# Designing a minibinder against a bacterial YadA C-terminal domain

The surface this binder covered had two parts: a strand at the end of the target's chain, and a neighbouring helix rich in glycine and alanine. The target was a bacterial YadA C-terminal domain-containing protein. The binder, an 80-residue miniprotein, laid its first strand alongside the target's strand and paired with it through backbone hydrogen bonds.

Target sequence: MRQALADTSPKVGANSRQLANHEGRIQSLESTSSSKFADLNKQVDDNRKRAGAGIAGVAAIANIPQVIQGQTFAVGAGVGNTDGESALAVGFSARATENVVVNAFVSNDT

Starting binder: DNNYTLIIIQINFADGSEVIVIIEIVGGRVRITIIVKRVVDGEVTVDTDIVDAPEDDYEKIRKAMLKIRRIIMELVKKNQ

The predicted pose of the binder on its target:
């Protein structure tokens, strides 16, 4: 009776070592998986912030007036905000010929 | 914290054709998007090309700029 509880068999000792080894390997895999998931979440968040900064820049540019029929030249600046991101843009619009209008804009996130 | 720089060049032509160049500079890379709207006999076609390179890949960036120049000159000549 007590022999089964006292772990005197070599087979019980070998199974116990195998079980401890598998438990350690499972813990290592779980830690690795959690770390990889955290890394992926950070990448997703970073990509979202970059996309938001880009959208803010487009919004800032969209607020700059453009040259229309009857005008030769315009300059301006604009500000854009989106989801906690902001940007400042400057640009110009010019009628280069009667058949060609050129607009150029540059924006940076702030 | 990397700056995000956005440059947009838009050229409108009398025949309704349009060239849009979008240049994004972030994280040591440059992405150049070239959108060309052509109008021929009332038909509209739109072509898009994207060039993505490290900002120090001057040859690839130069080739993209030469392509843009060629497209613009083509449409300027067509609209004279």
């Amino acid at each position: 009776m007590r022999q089964a509880l006292a772990d005197t068999s070599p087979k019980v000792g070998a199974n116990s070592r195998q079980l401890a080894n598998h438990e350690g390997r499972i813990q290592s895999l779980e830690s690795t998986s959690s770390s990889k998931f955290a890394d992926l979440n950070k990448q997703v968040d970073d990509n979202r912030k970059r996309a938001g900064a880009g959208i803010a820049g487009v919004a800032a540019i969209a607020n700059i007036p453009q040259v229309i029929q009857g005008q030769t030249f315009a300059v301006g600046a604009g500000v854009g905000n989106t989801d906690g991101e902001s940007a400042l843009a400057v640009g110009f619009s010019a009628r280069a010929t009667e058949n060609v209008v050129v607009n150029a804009f540059v924006s940076n996130d702030t | 914290d990397n700056n995000y720089t956005l440059i947009i060049i838009q050229i409108n032509f009398a025949d309704g054709s349009e060239v849009i160049v979008i240049i994004e500079i972030v994280g040591g890379r440059v992405r150049i998007t070239i959108i060309v709207k052509r109008v021929v006999d009332g038909e509209v076609t739109v072509d898009t090309d994207i060039v993505d390179a490290p900002e120090d890949d001057y040859e690839k960036i130069r080739k993209a700029m030469l392509k843009i120049r060629r497209i613009i000159m083509e449409l300027v000549k067509k609209n004279q």

All structures and changes in binding here were predicted by computation, and none was measured. Each round made one or more replacements in the working design, meaning the best one so far, and was compared with it.

## Round 1: Thr5Glu/Ala14Leu

The computed guess was that Thr5Glu/Ala14Leu weakened binding. In the binder's first strand, Thr5 had hydrogen-bonded to the target's Asn108, whereas glutamate only rested against it. Leu14, in the following loop, kept alanine's backbone bond and packing with target Asn99. Binder Leu6 also lost contact with target Val58. Giving up a hydrogen bond and a good strand-forming threonine may have been the cost, but the two replacements were not separated. Neither was kept.

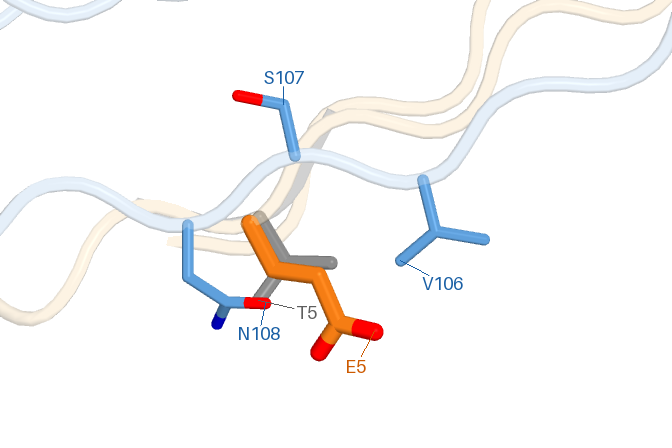
Thr5Glu beside target Val106, Ser107 and Asn108, with the old side chain in gray, the new one in orange and target residues in blue. Only one of the repeated predictions is pictured each time, with dashes for its possible hydrogen bonds; some don't hold up in repeat predictions, and the text doesn't count them.

## Round 2: Asn12Leu

The predicted affinity of the Asn12Leu variant, set against the working design, came out ahead. Both residues made the same backbone bond from the first strand to target Val101, and binder Leu6 again lost target Val58, so the contacts did not explain the gain. Leucine generally suits a strand better than asparagine and may have steadied the pairing. This became the working design.

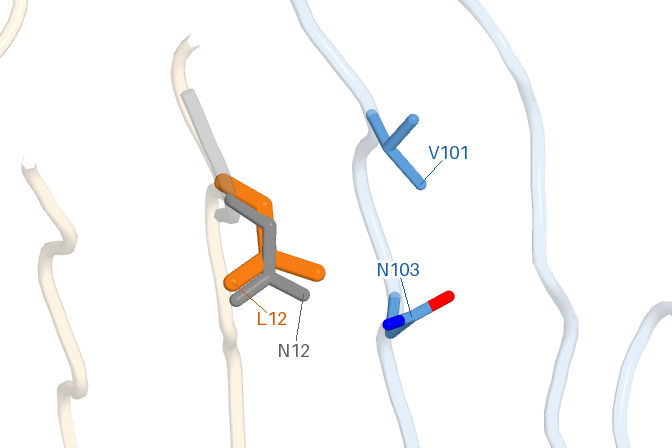
Asn12Leu with target Val101 and Asn103.

## Round 3: Glu24Tyr

The model said Glu24Tyr weakened the interface. Glu24, in the binder's second strand, had only grazed target Arg50. Tyrosine brushed Arg50, Ala51 and Gly54 without settling against them, and a backbone hydrogen bond from binder Tyr4 shifted from target Asp109 to Asn108. Removing a negative charge near an arginine could have hurt, with little packing to compensate. Glu24 stayed.

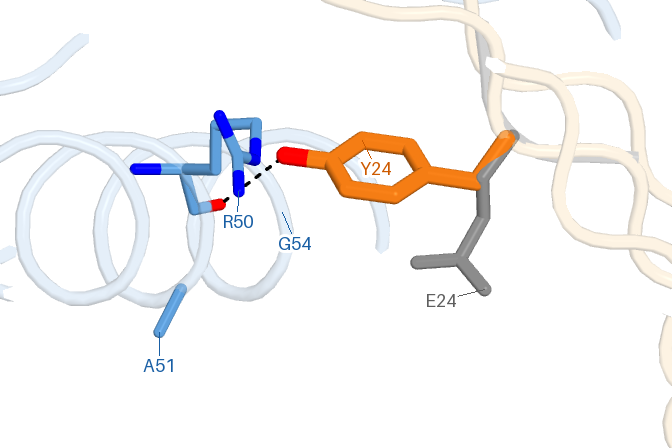
Glu24Tyr with target Arg50, Ala51 and Gly54.

## Round 4: Asn3Pro

With Asn3Pro swapped in, the binder was predicted to bind much like the working design. Position 3, in the loop before the first strand, had only marginal contact with target Asp109 either way, although binder Thr5 picked up packing against target Asn108. At this stage the loop apparently had little for proline to disturb. The replacement was not adopted.

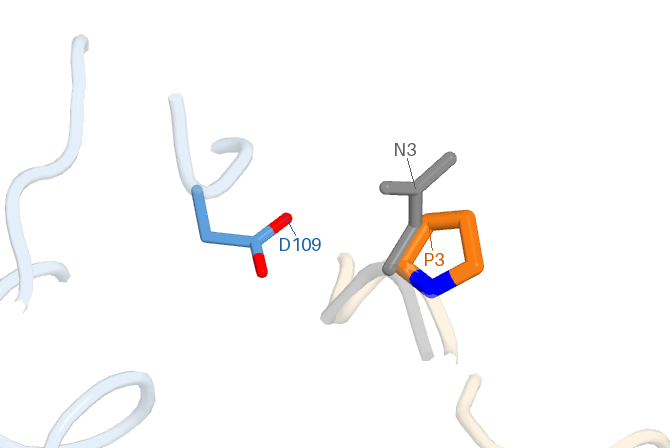
Asn3Pro next to target Asp109.

## Round 5: Asn2Ile/Leu6Ile

Once Asn2Ile/Leu6Ile was introduced, the predicted binding became far tighter. Asn2, in the binder's opening loop, had hardly reached target Asp109. Isoleucine lay against Lys49, Arg50 and Ala53 on the target helix and made a backbone hydrogen bond to Asp109. Its neighbour Asn3 gained hydrogen bonds to target Asn108 and Asp109.

In the first strand, Ile6 retained leucine's backbone pairing with target Ser107 and its contacts with Gly57 and Ile61, and added Gly54. Glycines leave open patches on a helix, and the stems of lysine and arginine are greasy, so both sites plausibly suited a hydrophobic side chain. The credit belonged to the pair, and both were carried forward.

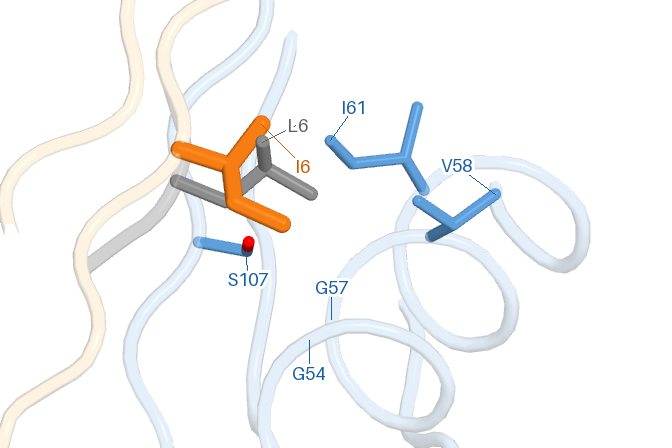
Leu6Ile with target Gly54, Gly57, Val58, Ile61 and Ser107.

## Round 6: Tyr4His/Ile6Val

Tyr4His/Ile6Val was expected to weaken binding severely. From the first strand, binder Tyr4 had covered target Arg50, Ala53 and Gly54, of which histidine reached only Ala53. Valine lost Ile6's contacts with target Gly54, Gly57 and Ile61, and binder Ile2 came away from the helix too. Backbone pairing survived at both replaced positions, which suggested that it could not make up for lost helix packing. The variant was dropped.

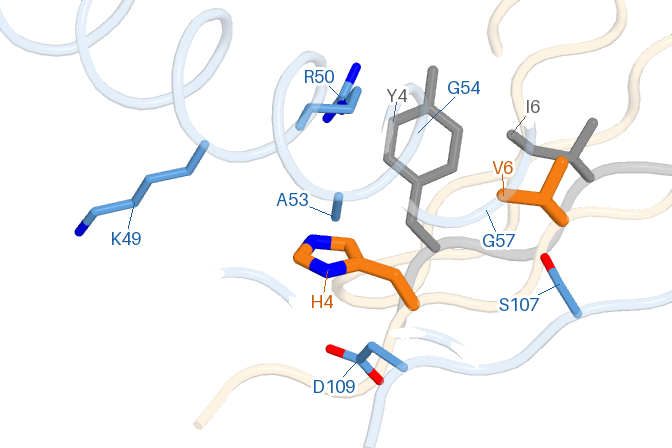
Tyr4His/Ile6Val with target residues including Arg50, Ala53, Gly54, Gly57 and Asp109.

## Round 7: Thr48Val

In predicted affinity, the Thr48Val variant came out even with the working design. This position in the binder's fourth strand had no lasting contact with the target before or after, and the two side chains have similar shapes. Thr48 remained.

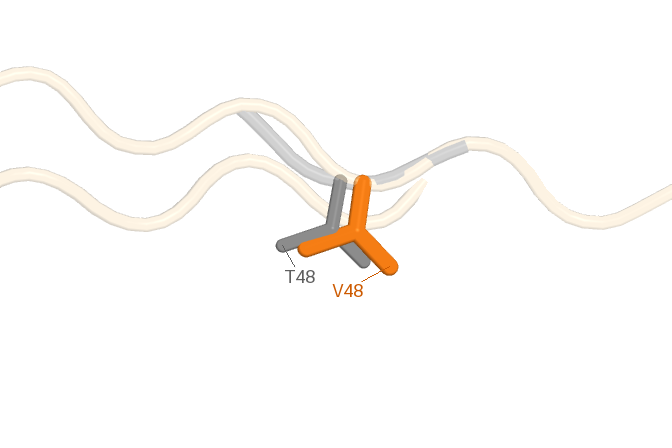
Thr48Val, with no target residue near enough to draw.

## Round 8: Tyr4Trp/Asn79Ser

According to the model, Tyr4Trp/Asn79Ser greatly weakened the interface. Tryptophan kept target Ala53 and Gly54 and leaned on Asp109, but lost Arg50. Binder Ile2 gained target Asp46 while losing Ala53 and its bond to Asp109, and binder Asn3 lost its bond to target Asn108. In the binder's helix, Ser79 preserved asparagine's backbone bond to target Asn99.

The disruption clustered around position 4, so the larger ring may have displaced the adjacent loop, though it was not tried alone. Both replacements were discarded.

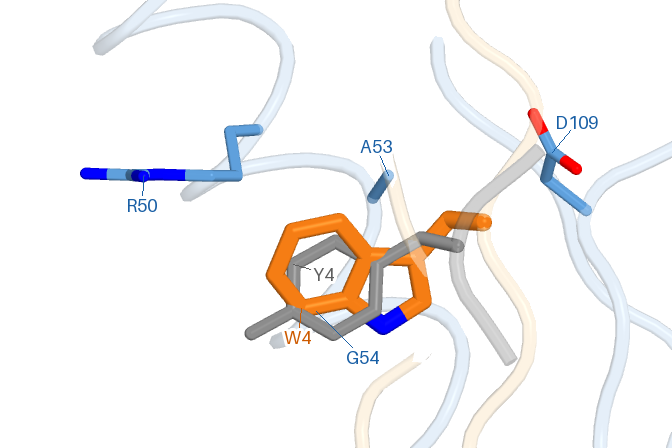
Tyr4Trp with target Arg50, Ala53, Gly54 and Asp109.

## Round 9: Ile2Pro/Leu12Gln

Swapping in Ile2Pro/Leu12Gln gave a binder predicted to be weaker. Proline lost Ile2's hold on target Lys49, Arg50 and Ala53, along with the backbone bond to Asp109, which it now merely skimmed. Gln12 paired with target Val101 just as leucine had. Proline's short, rigid ring seemed a poor fit for reaching the helix, but losing leucine could also have contributed. The working design stood.

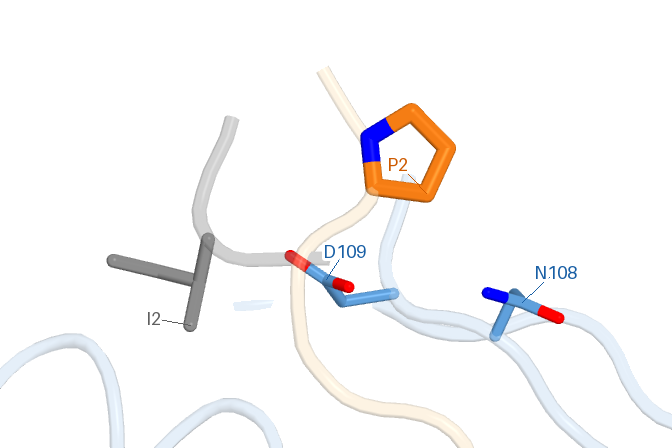
Ile2Pro with target Asn108 and Asp109, the old binder laid onto the new pose.

## Round 10: Asp1Ala/Gln10Thr/Arg69Leu

With Asp1Ala/Gln10Thr/Arg69Leu in place, the modelled binder became tighter. Binder Asp1 had been at the fringe of target Asp109 and Thr110, and alanine settled against both, perhaps because like charges no longer repelled. Thr10 kept glutamine's backbone pairing and additional hydrogen bond with target Asn103, using a side chain well suited to strands. Position 69, in the binder's helix, stayed clear of the target.

Binder Ile2 lost target Lys49 and binder Ile8 lost target Phe105, evidently at a tolerable cost. No replacement could be singled out, and all three entered the working design.

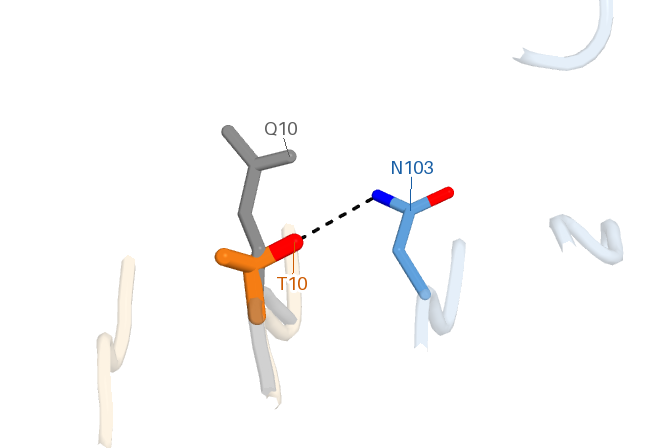
Gln10Thr beside target Asn103.

## Round 11: Ile2His/Tyr4Arg

The prediction for Ile2His/Tyr4Arg was much weaker binding. His2 touched target Lys49 and Ala53 and formed new hydrogen bonds to Glu85 and the Lys49 backbone, but lost Arg50. Arg4 held only Gly54 of the helix patch tyrosine had covered, and binder Asn3 lost its bond to target Asn108. Added polar contacts apparently could not replace hydrophobic cover, and a positive charge near target Lys49 and Arg50 may have made matters worse. Neither replacement was kept.

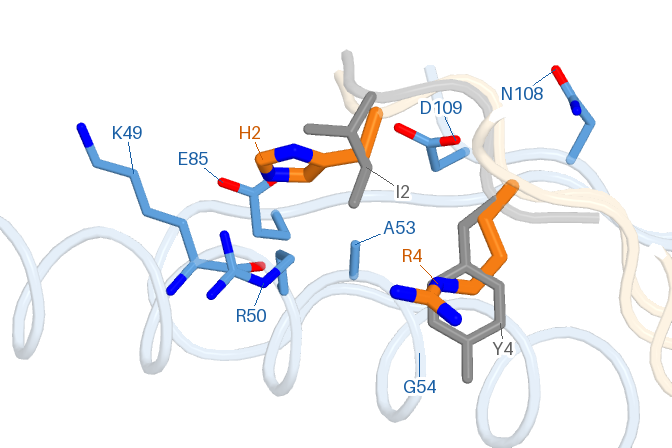
Ile2His/Tyr4Arg with target residues including Lys49, Arg50, Ala53, Gly54 and Glu85.

## Round 12: Asp47Glu

The computed affinity of the Asp47Glu variant was level with that of the working design. The replacement lengthened a side chain in the binder's fourth strand without changing its charge, and neither form engaged the target. Asp47 stayed.

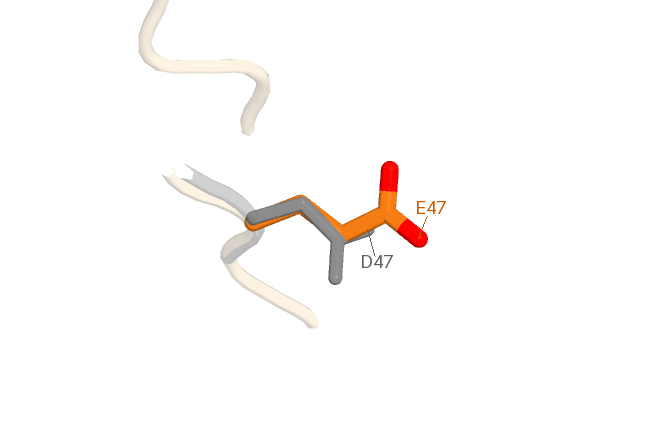
Asp47Glu, with no target residue close enough to show.

## Round 13: Ile11Phe/Val46Glu/Ile61Lys

The model indicated that Ile11Phe/Val46Glu/Ile61Lys left the interface about as strong as before. In the first strand, Phe11 rested on target Val102 as isoleucine had, one hydrophobic side chain standing in for another. The binder's positions 46, in the fourth strand, and 61, in its helix, made no persistent target contact. Binder Ile2 regained target Lys49 to no evident benefit, and the set was not adopted.

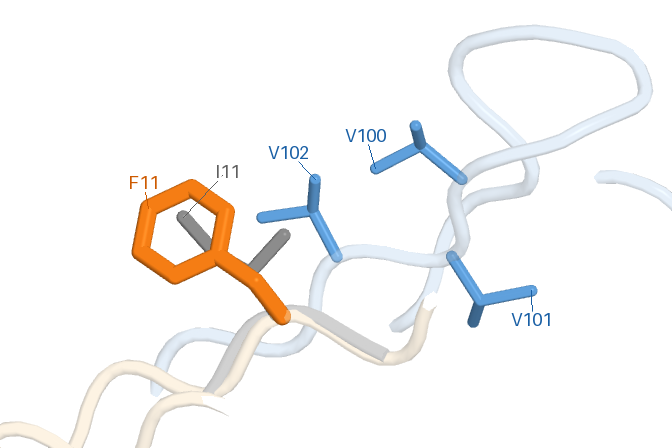
Ile11Phe with target Val100, Val101 and Val102.

## Round 14: Val46Glu

With only Val46Glu swapped in, the binder's expected affinity matched the working design's. Neither side chain at this fourth-strand position engaged the target, which probably explained why the new charge mattered so little. Val46 was retained.

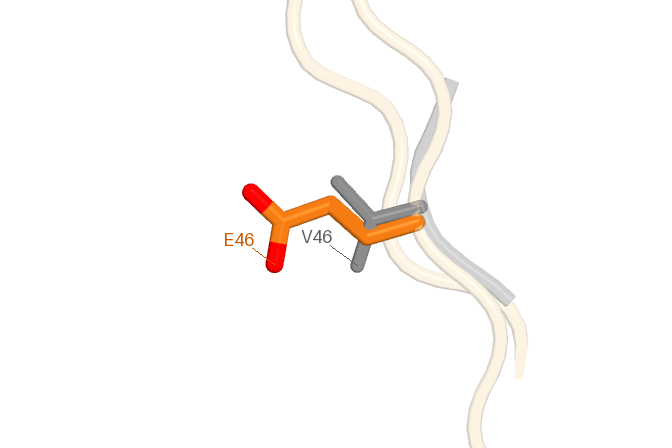
Val46Glu, with no target residue within drawing range.

## Round 15: Ile11Phe/Ile61Lys

Once Ile11Phe/Ile61Lys was introduced, the binder was predicted to be neither tighter nor weaker. Phe11 again took over the contact with target Val102, and binder Lys61 stayed off the target. Together with round 14, this argued against Val46Glu having masked a gain or loss from this pair in round 13. The working design was unchanged.

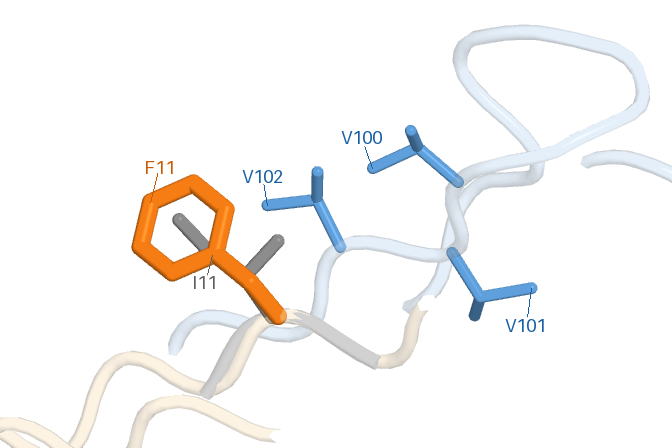
Ile11Phe alongside target Val100, Val101 and Val102.

## Round 16: Asn3Leu/Ile9Val/Phe13Gln

The model's guess was that Asn3Leu/Ile9Val/Phe13Gln left binding unchanged. Leu3 gave up asparagine's hydrogen bond to target Asn108 but kept the backbone bond to Asp109. In the first strand, Val9 sat against target Ala104, which isoleucine had only grazed, and Gln13 maintained phenylalanine's contact with target Val100.

Elsewhere, binder Ile2 regained target Lys49, Ala1 lost target Thr110, and Asn79 lost its bond to target Asn99. These changes were either minor or offset one another, and the variant was set aside.

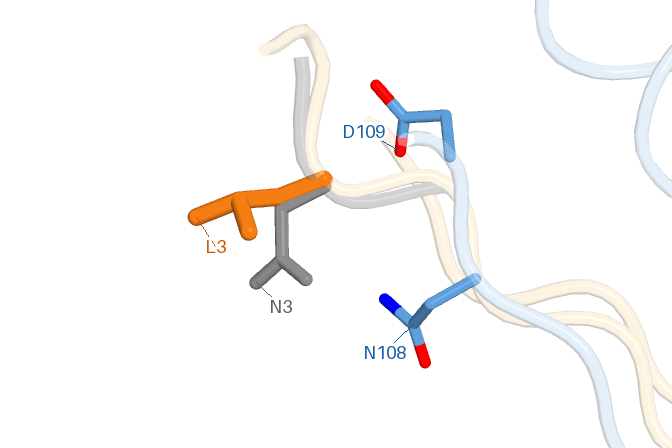
Asn3Leu with target Asn108 and Asp109.

## Round 17: Ile6Val/Asn79Ser

Set against the working design, the Ile6Val/Asn79Ser variant came out even in predicted affinity. Val6 kept target Ile61 and the pairing with Ser107 but no longer reached Gly54 or Gly57. Ser79 lost the backbone bond to target Asn99, while binder Ile2 regained target Lys49.

Each replacement had earlier accompanied a change at Tyr4, in rounds 6 and 8. Their mildness here pointed to losing tyrosine as the likelier cause of those large setbacks, although the working design had changed in between. Neither was carried forward.

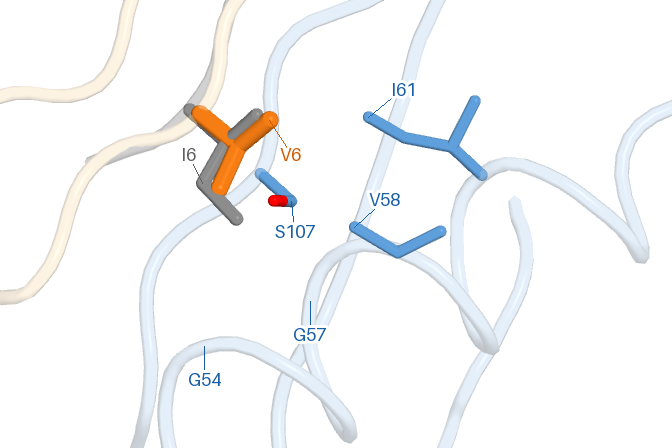
Ile6Val with target Gly54, Gly57, Val58, Ile61 and Ser107.

## Round 18: Val30Ile

The model said Val30Ile left the strength of the interface intact. This conservative replacement in the binder's third strand made no stable target contact, just as valine had made none. Binder Ile2 touched target Lys49 again, a contact that came and went without tracking the outcome. Val30 stayed.

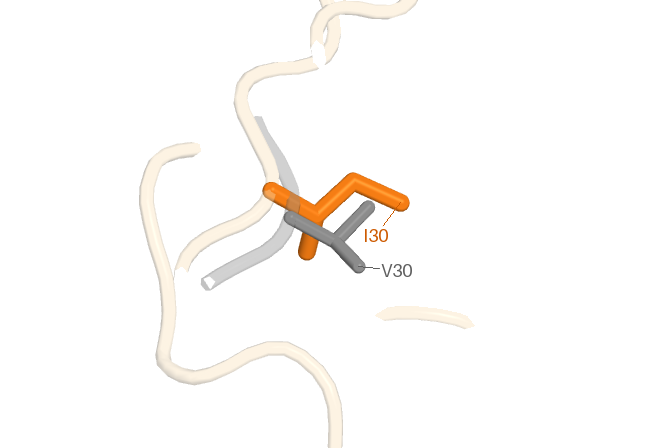
Val30Ile, with no target residue near enough to appear.

## The final design

The best design overall came from round 10 and carried Asp1Ala/Asn2Ile/Leu6Ile/Gln10Thr/Asn12Leu/Arg69Leu. It was predicted to bind far better than the starting binder, and its interface was modelled with confidence.

Final binder: AINYTIIIITILFADGSEVIVIIEIVGGRVRITIIVKRVVDGEVTVDTDIVDAPEDDYEKIRKAMLKILRIIMELVKKNQ

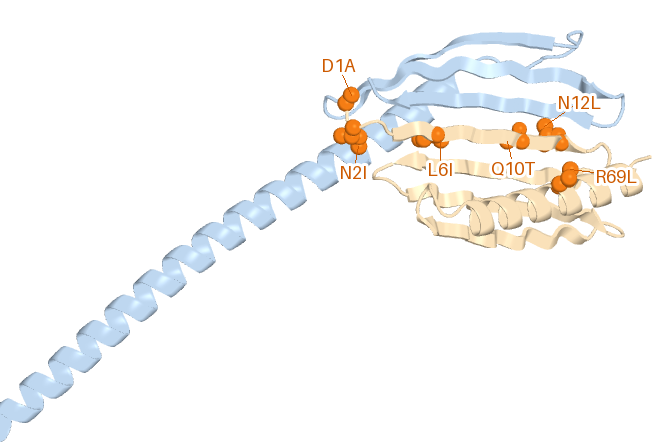
The whole final complex, with the target in pale blue, the binder in pale orange and side chains that differ from the start as orange spheres.

## What this target wants from a binder

The predictions favored a strand whose backbone paired with target Asp109, Ser107, Phe105, Asn103 and Val101 through binder positions 4, 6, 8, 10 and 12, combined with hydrophobic cover for the target helix. That cover came from Ile2 against target Arg50 and Ala53, Tyr4 across Arg50, Ala53 and Gly54, and branched aliphatic residues at 6 and 8 against target Ile61. Tyr4 looked the most demanding, since every variant replacing it, whether with histidine, tryptophan or arginine, fared far worse, though always alongside another replacement.

Around that core, the favored design had a small uncharged residue at binder position 1, hydrogen-bonding threonines at 5 and 10, and leucine at 12, the only gain traced to a single replacement. Positions 3, 9, 11 and 13 appeared tolerant, and changes at 30, 46, 47, 48 and 61, away from the target, offered nothing.

The predictions argued against tyrosine in place of binder Glu24 and, less directly, against proline or histidine at 2 and the Thr5Glu/Ala14Leu pair. Above all, they favored preserving the packing against the target helix, even over gaining new hydrogen bonds.